# Nanobody recognition of ribonuclease VapC

The target is ribonuclease VapC from Campylobacterota.

Target sequence: MILLDTNILIQILKGDKITTDKVESLPESIAISSISAMELYYGAFNKKEVRKIEKFISLFEIIHLSREISTKSIKLIQTYAKSHNLDIPDSLIASTAIVNRCKLLTYNVRDFKYIDGIELS

Starting nanobody (both chains numbered sequentially): EVQLVESGGGVVQPGGSLRLSCAASGSDFRLLLMAWYRQAPGKQRELVALIRVFGGPESADSVKGRFTISRVNAKDTVYLQMNSLRPEDTALYYCYMIVLRDGDLDDYWGQGTLVTVSS

Predicted structure:
């Protein structure tokens, strides 16, 4: 299973053909974290865009937060927040991937590559 | 503009089979979700089956094991194979698609194809 980071989703929503083709060609099933769903809604400019994002999110399986993901994220923040500027959304996305044994697809490889246990696609 | 054309409806006896098809026509679009809905007289429209481009097929509990959705990638066409048909499957069947075109998400409905299951 491949977990898509928020920046991948933004490019698909914008209609970027390179990104959309890449994701469609992936040899594994696709999911998103609930954090990425929240980030898309948070970035909406108006109610019309919120409705568009709702339709878009319906295209993906969502991996929801869990106690295990939360516990992992606390440890990741403890370990990497001061050394690598790991922020809370990225820690939750990374923990979602690690706990569910997903590969993470992202354009921001630098933001994740240092995390122990992460597998990047 | 994207247009959806359903076909394959008709009259069939209980226990029979039908195969519905829905073809999407137009240019510069990418299919992201394809689905079949149905509406029986006096009832609300209900989901029958769907397929997401990034996932496998799913069928509603009411038709699980009898109806199967599939797609042909090269033709922008989706099928609904309906087996072991029952009188309660009598309905107008609609194709539904979500497409991506020029950075916009739009959904489209077909006109419907009638399936009648009776002796």
């Amino acid at each position: 299973m491949i977990l898509l980071d928020t920046n991948i989703l933004i490019q698909i929503l914008k209609g970027d053909k390179i990104t959309t083709d890449k994701v469609e060609s992936l040899p594994e099933s696709i999911a998103i974290s609930s954090i990425s769903a929240m980030e898309l809604y948070y970035g909406a400019f108006n109610k019309k865009e919120v409705r568009k994002i709702e339709k878009f999110i319906s295209l993906f399986e969502i991996i929801h937060l869990s106690r295990e993901i939360s516990t992992k994220s606390i440890k990741l923040i403890q370990t990497y927040a001061k050394s690598h500027n790991l922020d809370i959304p990225d820690s939750l996305i990374a923990s979602t991937a690690i706990v569910n044994r997903c590969k993470l697809l992202t354009y921001n490889v630098r933001d994740f590559k240092y995390i122990d246990g992460i597998e990047l696609s | 503009e994207v247009q959806l054309v359903e076909s394959g409806g008709g009259v069939v006896q209980p226990g029979g089979s039908l195969r519905l098809s829905c073809a999407a026509s137009g240019s510069d679009f990418r299919l992201l979700l394809m689905a079949w809905y149905r509406q029986a007289p006096g009832k609300q429209r209900e989901l029958v089956a769907l397929i997401r481009v990034f996932g496998g097929p799913e069928s509603a509990d009411s038709v699980k094991g009898r109806f199967t959705i599939s797609r042909v990638n090269a033709k922008d066409t989706v099928y609904l194979q309906m087996n072991s048909l029952r009188p309660e499957d009598t309905a107008l069947y609609y194709c539904y698609m979500i497409v991506l075109r020029d950075g916009d998400l739009d959904d489209y409905w077909g006109q419907g194809t009638l399936v009648t299951v009776s002796s």

All structures and binding effects described here are computed predictions, not laboratory measurements.

## The binding loops and the target helices

The first candidate combines Leu33Ile in CDR1, Val53Leu in CDR2 and Asp106Leu in CDR3. In the starting design, which serves as the parent, Leu33 rests on target Leu59, Val53 meets target Glu24 and Asp106 grazes target Lys55. The predicted effect on binding is strongly negative. No reliable pose emerges, so contacts cannot explain the loss.

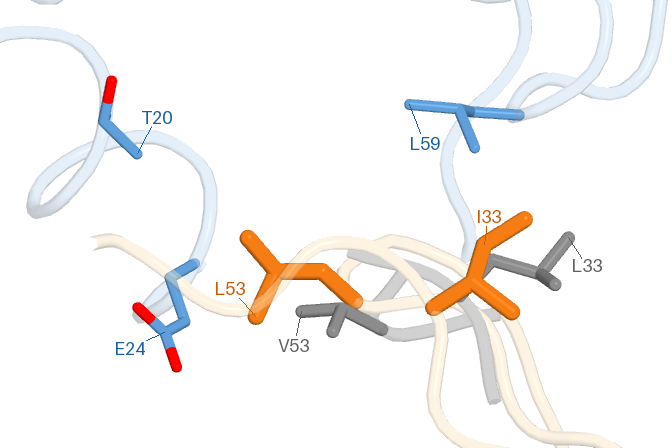
Val53Leu and Leu33Ile, with old side chains in gray, new ones in orange, and target Thr20, Glu24 and Leu59 in blue. In every panel, a dashed line is a polar contact in that particular model; the description keeps to bonds found in a majority of the models.

Ile98Gln and Gly103Tyr alter CDR3, where Ile98 lies against target Lys55 and the Gly103 backbone hydrogen-bonds to target Lys52. Binding is expected to decrease relative to the parent. Tyr103 reaches target Leu13 and Lys14, but Gln98 only skims the helix. The new contacts probably fail to repay the lost packing and hydrogen bond.

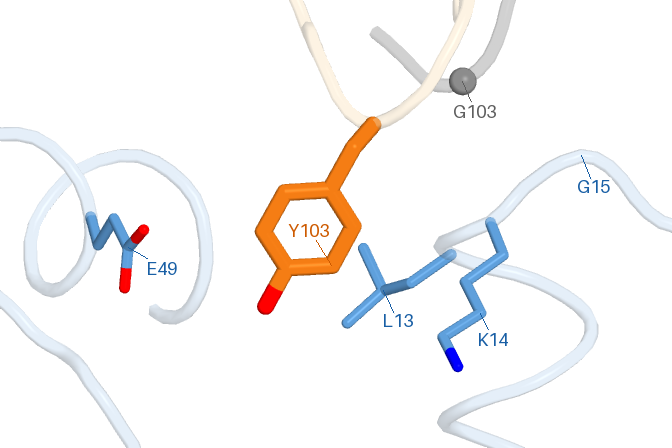
Gly103Tyr beside target Leu13, Lys14, Gly15 and Glu49.

The next candidate pairs Gly103Tyr with Phe54Val, in CDR2, where the ring sits among target Val23, Glu24, Ile30 and Phe60. Incorporating both is predicted to reduce affinity. The pose is uncertain, though valine may be too small for this largely nonpolar patch.

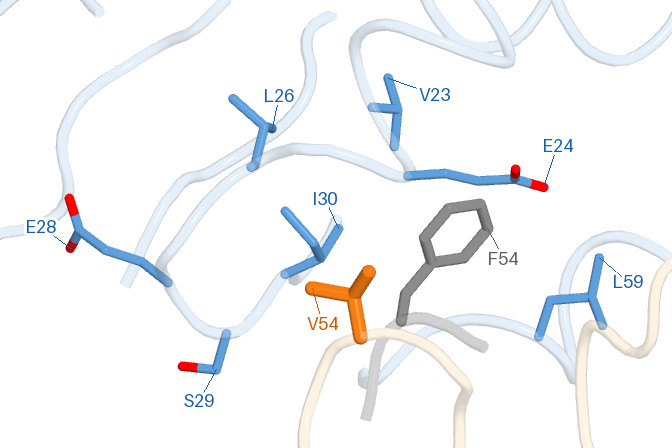
Phe54Val with target Val23, Glu24, Ile30 and Leu59.

Leu33Glu, Phe54Leu and Asp106Glu change that same ring and the residues facing target Leu59 and Lys55. With these in place, the modelled nanobody plausibly binds worse. It has no dependable placement; a charge beside target Leu59 and the missing ring are both possible causes.

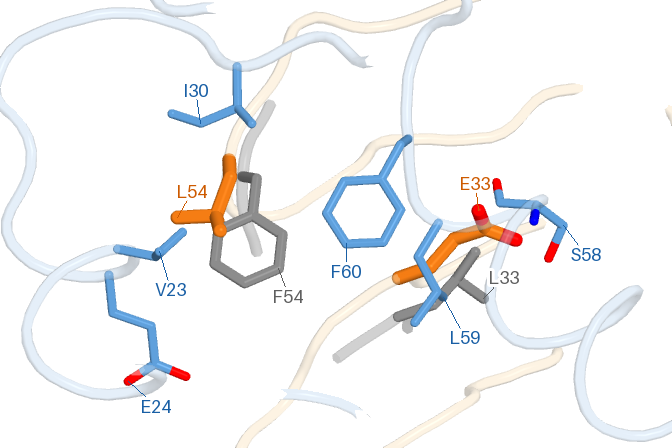
Phe54Leu and Leu33Glu with target Val23, Ile30, Leu59 and Phe60.

Leu33Gly removes a side chain from target Leu59, while Leu105Ile reshapes the CDR3 residue touching target Lys52 and Phe56. In the model, the pair leaves binding about level, and the parent stays. Ile105 keeps both partners, Gly33 hardly reaches target Leu59, and binder Ile98 comes off target Lys55. Leu33 seems dispensable here, unless Ile105 offsets its loss.

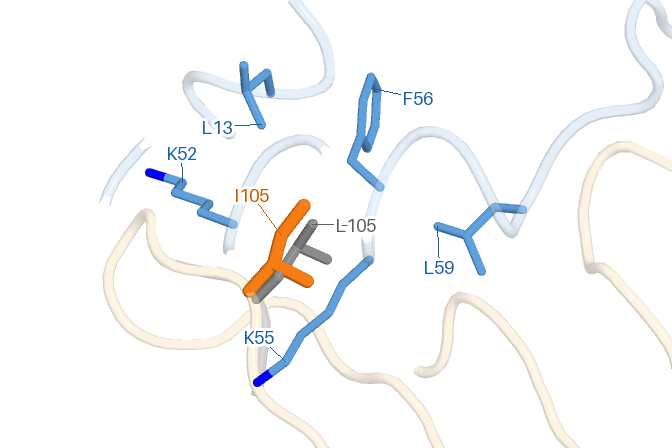
Leu105Ile among target Leu13, Lys52, Lys55 and Phe56.

## Along the target helix from Lys52 to Leu59

Arg52Tyr and Ile98Tyr introduce two rings. Binder Arg52, in CDR2, hydrogen-bonds to the backbone of target Ser58 and leans on Leu59, while binder Ile98 meets target Lys55. The computed effect is strongly negative. No trustworthy pose results, perhaps because bulky rings fit poorly against this helix.

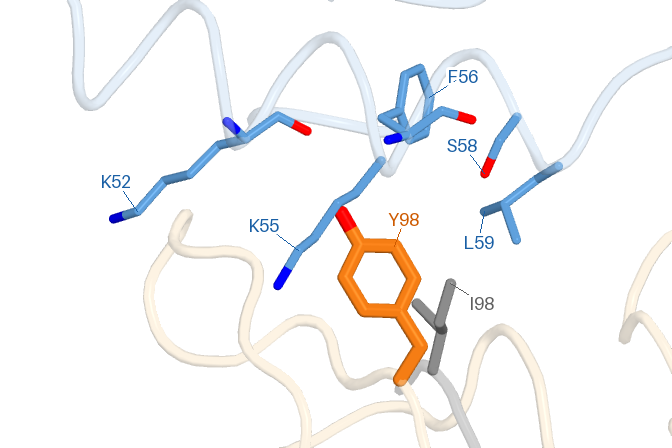
Ile98Tyr beside target Lys55, Phe56, Ser58 and Leu59.

Ile98Leu and Leu105Ile exchange isomers at the positions touching target Lys55 and target Lys52 and Phe56, respectively. Binding is expected to increase, and this candidate becomes the parent. Leu98 adds target Leu59 to its contacts, and Ile105 adds target Lys55. Altered branching probably improves the fit to the helix, including the nonpolar stems of its lysines, though neither edit is tested alone.

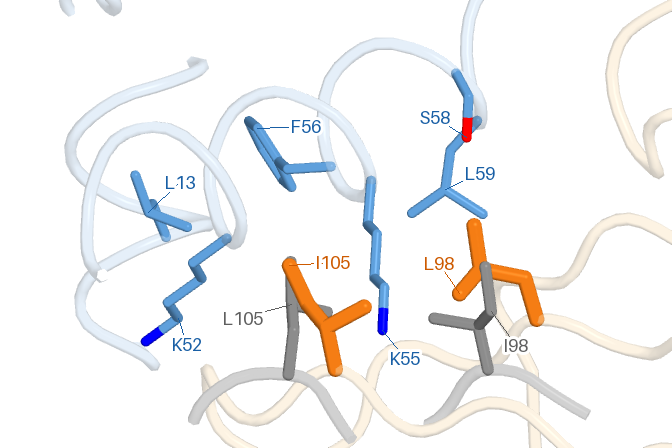
Leu105Ile and Ile98Leu with target Lys52, Lys55, Phe56 and Leu59.

Leu98Glu and Gly103Asp place acids where Leu98 touches target Lys55 and Leu59 and Gly103 bonds to target Lys52. Incorporating them is predicted to reduce affinity sharply. No convincing complex forms, suggesting that nearby lysines do not make acids a substitute for nonpolar packing and a flexible backbone.

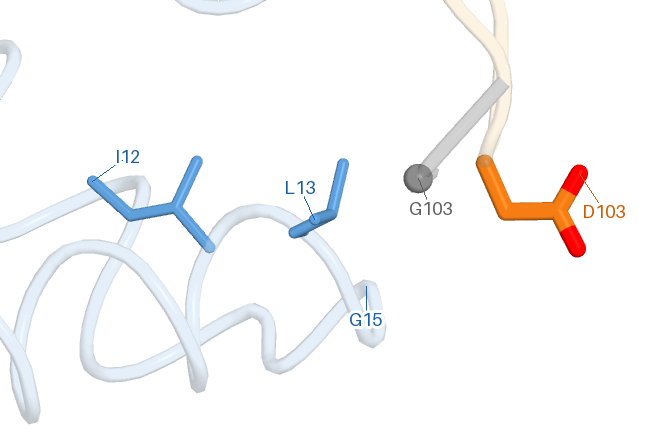
Gly103Asp, laid onto the parent's pose, with target Ile12, Leu13 and Gly15.

Phe54Lys and Leu98Trp replace residues that, in this parent, contact target Glu24 and Ile30 and target Lys55 and Leu59, respectively. With both in place, predicted binding is plausibly worse. Lys54 hydrogen-bonds to the backbone of target Glu24 and Leu26, and Trp98 keeps the leucine's partners, but binder Asp107 loses its salt bridge to target Lys55. The new bonds may not repay the cost of bringing a charge to a nonpolar patch.

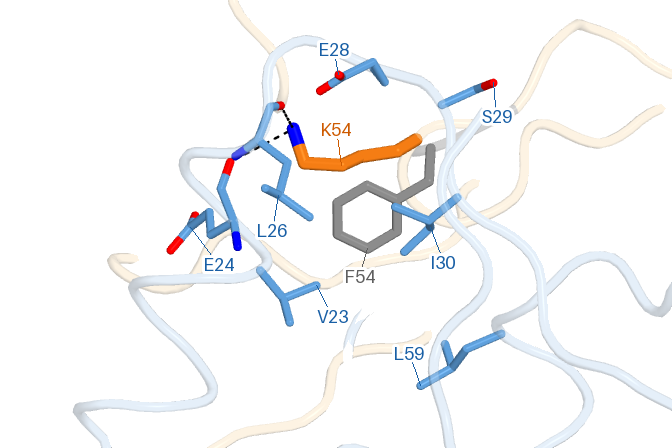
Phe54Lys with target Val23, Glu24, Leu26 and Ile30.

## CDR2 between target Glu24 and Leu59

Arg52Lys and Val53Ile edit neighbours. Arg52 bonds to the backbone of target Ser58 and touches Leu59 and Phe60, while binder Val53 now lacks a steady partner. In the model, the pair appears to make binding far better, giving a new parent. Binder Lys52 retains target Ser58 and Leu59, and Ile53 settles against target Glu24, perhaps helped by its extra carbon. Binder Leu98 leaves target Leu59 and the Asp107 salt bridge disappears, so contacts explain the gain only partly.

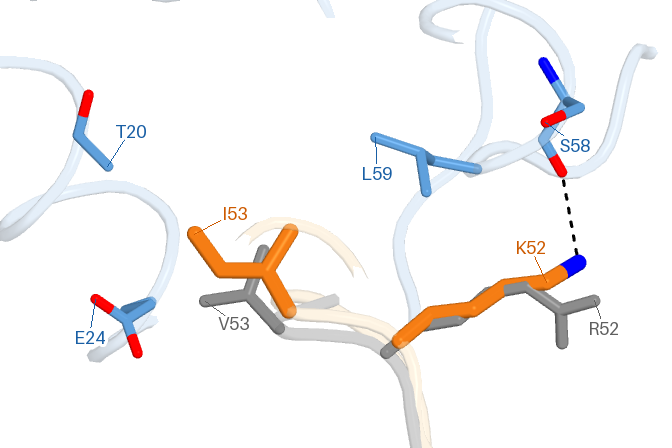
Arg52Lys and Val53Ile with target Glu24, Ser58 and Leu59, the old binder laid onto the new pose.

Ile53Gln, Phe54Trp and Asp104Pro come next. Ile53 touches target Glu24; Phe54 now nestles among target Ile12, Thr20, Val23, Glu24, Ile30 and Phe60; Asp104 brushes target Lys48 and Lys52. The predicted effect is strongly negative. The pose is unresolved, but tryptophan may overfill the pocket, or proline may distort CDR3.

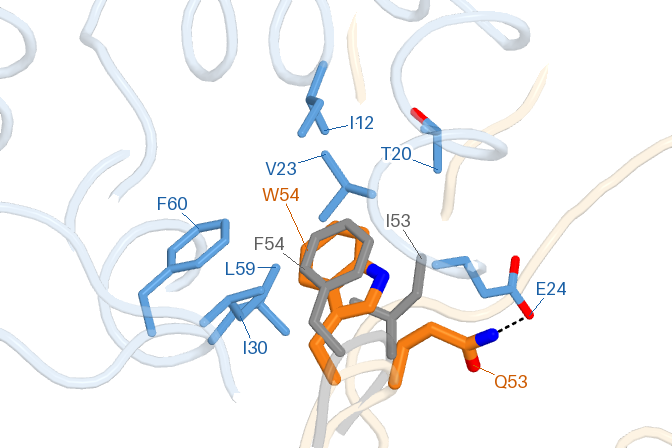
Phe54Trp and Ile53Gln with target Ile12, Val23, Glu24, Ile30 and Phe60.

Another candidate joins Ile53Gln to Leu98Phe, changing the residues on target Glu24 and Lys55. Binding is expected to fall far below the parent's. Phe98 contacts target Lys55 and Leu59, but Gln53 leaves target Glu24 and the nanobody shifts. Its Leu32 and Leu33 lose target Leu59, and its Lys52 loses the bond to target Ser58, which likely outweighs the contacts gained.

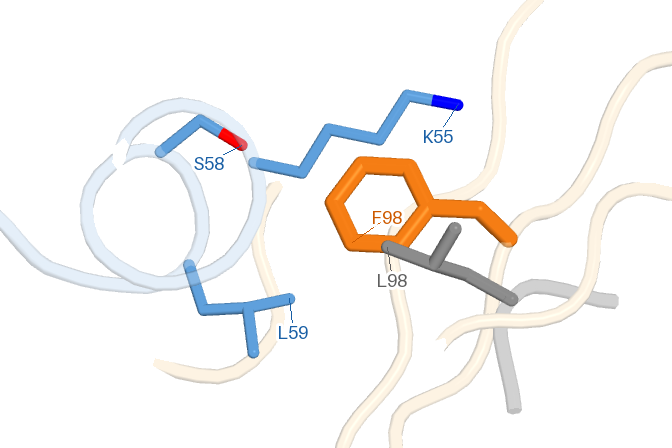
Leu98Phe beside target Lys55, Ser58 and Leu59.

## CDR1 and the neighbouring loops

Arg30Lys, Leu32Phe and Gly103Ser span two loops. Arg30 rests on target Thr20 and forms salt bridges to Asp21 and Glu24; binder Leu32 touches target Leu59, and Gly103 bonds to target Lys52. Incorporating the edits is predicted to reduce affinity greatly. Lys30 bridges only to target Asp21, Phe32 scarcely meets target Leu59, and a changed pose draws binder Phe54 off target Ile12 and Thr20. Lysine may be less able than arginine to span both acids.

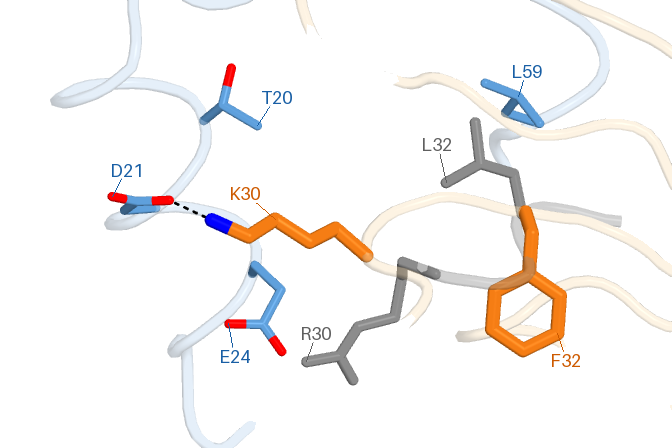
Arg30Lys and Leu32Phe with target Thr20, Asp21, Glu24 and Leu59, the old binder laid onto the new pose.

Lys52Asn shortens the binder residue bonded to target Ser58, and Asp104Tyr enlarges one grazing target Lys48 and Lys52. With these in place, the modelled nanobody plausibly binds worse. Asn52 bonds instead to the backbone of target Leu59, Tyr104 finds no steady partner, and binder Gly103 and Ile105 release target Lys52. Binder Arg71 also loses a salt bridge to target Glu24, so the cost may be spread across the interface.

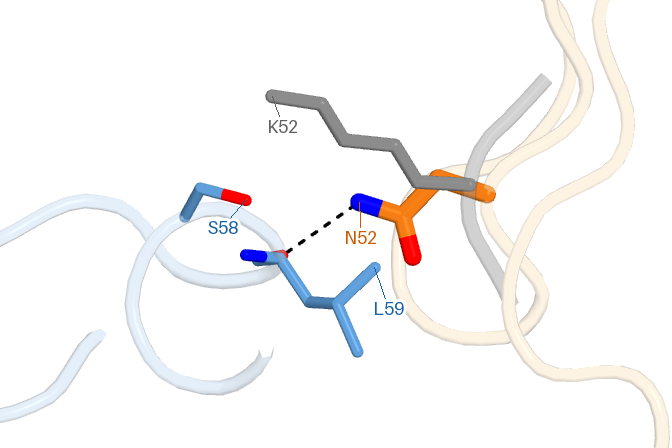
Lys52Asn beside target Ser58 and Leu59.

Leu32His and Gly103Ala again change the residues contacting target Leu59 and Lys52. In the model, they appear to leave binding far worse. Ala103 keeps the backbone bond, but His32 makes only glancing contact and the pose moves, separating binder Leu33 from target Leu59 and Ile53 from target Glu24. As with Phe32 and Ser103, either a ring at 32 or a side chain at 103 could be responsible.

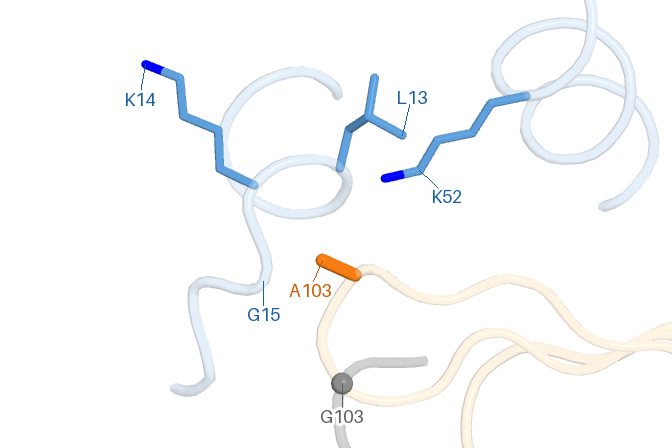
Gly103Ala with target Leu13, Lys14, Gly15 and Lys52, the old binder laid onto the new pose.

Leu31Ile and Met34Ser in CDR1, with Gly55Ser in CDR2, change residues that have no lasting target contact. The predicted effect is positive, and this candidate becomes the parent. The new residues also lack steady contacts, but binder Ile105 gains a backbone hydrogen bond to target Lys55. An indirect effect on loop shape is possible, with no single edit identifiable as the cause.

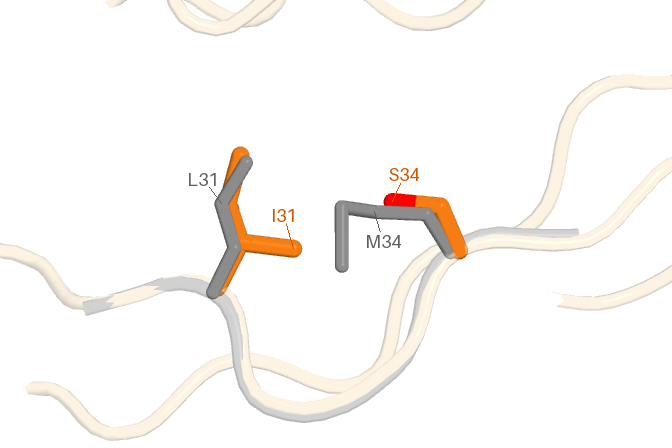
Leu31Ile and Met34Ser, with no target residue near enough to draw.

Arg30Asn, Ile53His and Ile105Val alter the bridge to target Asp21 and Glu24, the packing on target Glu24, and the contact with target Lys52, Lys55 and Phe56. Binding is expected to decrease steeply relative to the parent. Asn30 turns to target Lys17, His53 only brushes target Glu24, and Val105 no longer reaches target Phe56. Lost salt bridges and thinner packing probably both contribute.

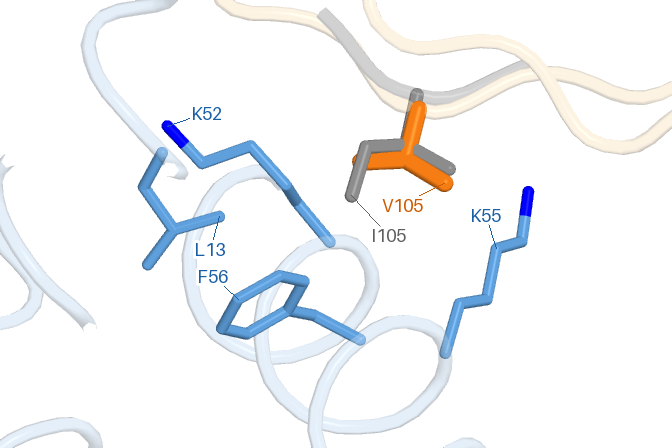
Ile105Val among target Leu13, Lys52, Lys55 and Phe56.

Lys52Leu and Ile53His replace the CDR2 pair that meets target Ser58, Leu59 and Glu24. Incorporating them is predicted to reduce affinity severely. No reliable pose is available, although leucine's side chain cannot hydrogen-bond to target Ser58, which may matter.

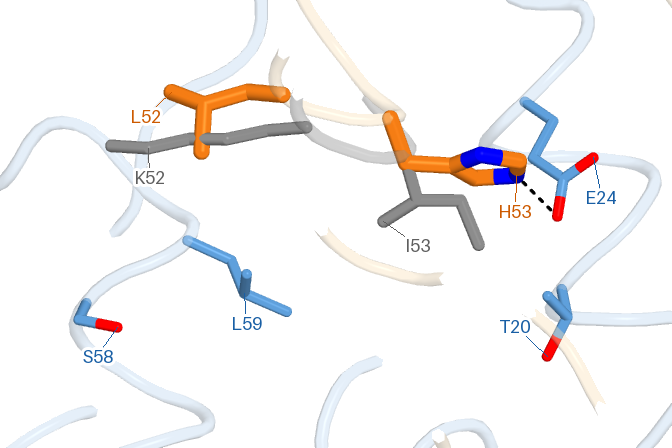
Lys52Leu and Ile53His with target Thr20, Glu24, Ser58 and Leu59.

## The whole interface

The best design carries Leu31Ile, Met34Ser, Arg52Lys, Val53Ile, Gly55Ser, Ile98Leu and Leu105Ile. It is predicted to bind far better than the start, through a confidently modelled interface.

Final sequence: EVQLVESGGGVVQPGGSLRLSCAASGSDFRILLSAWYRQAPGKQRELVALIKIFSGPESADSVKGRFTISRVNAKDTVYLQMNSLRPEDTALYYCYMLVLRDGDIDDYWGQGTLVTVSS

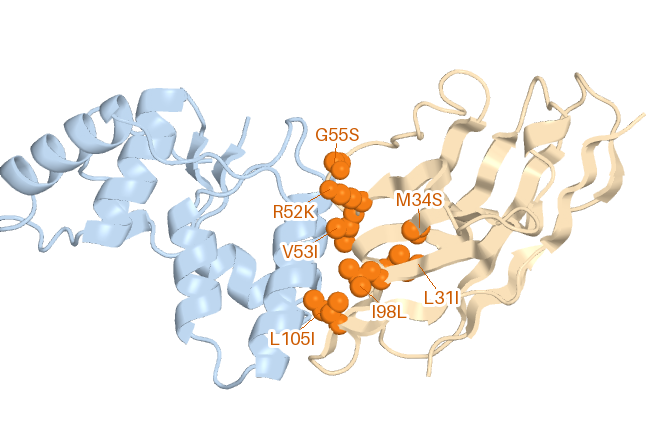
The final complex, with the target pale blue, the binder pale orange and side chains that differ from the start as orange spheres.

Around target Glu24, the predictions favor arginine at binder position 30 to bridge target Asp21 and Glu24, isoleucine at 53, and phenylalanine at 54 to fill the pocket lined by target Ile12, Val23, Ile30 and Phe60. Binder Asn73, in the framework, adds a hydrogen bond to target Glu24, and binder Leu100 covers target Leu13.

Along the target helix from Lys52 to Leu59, they favor lysine at binder position 52 for the bond to the target Ser58 backbone, glycine at 103, and medium aliphatic side chains elsewhere: Leu32 and the seemingly more tolerant Leu33 on target Leu59, Leu98 on target Lys55, and Ile105 across target Lys52, Lys55 and Phe56.

The predictions disfavor candidates with rings at binder positions 32, 52 or 98, polar residues at 53 or 98, or replacements for Arg30, Phe54 or Gly103. Because the edits come in groups, each preference is an inference, but together they point to small adjustments of shape that preserve the chemistry of each contact.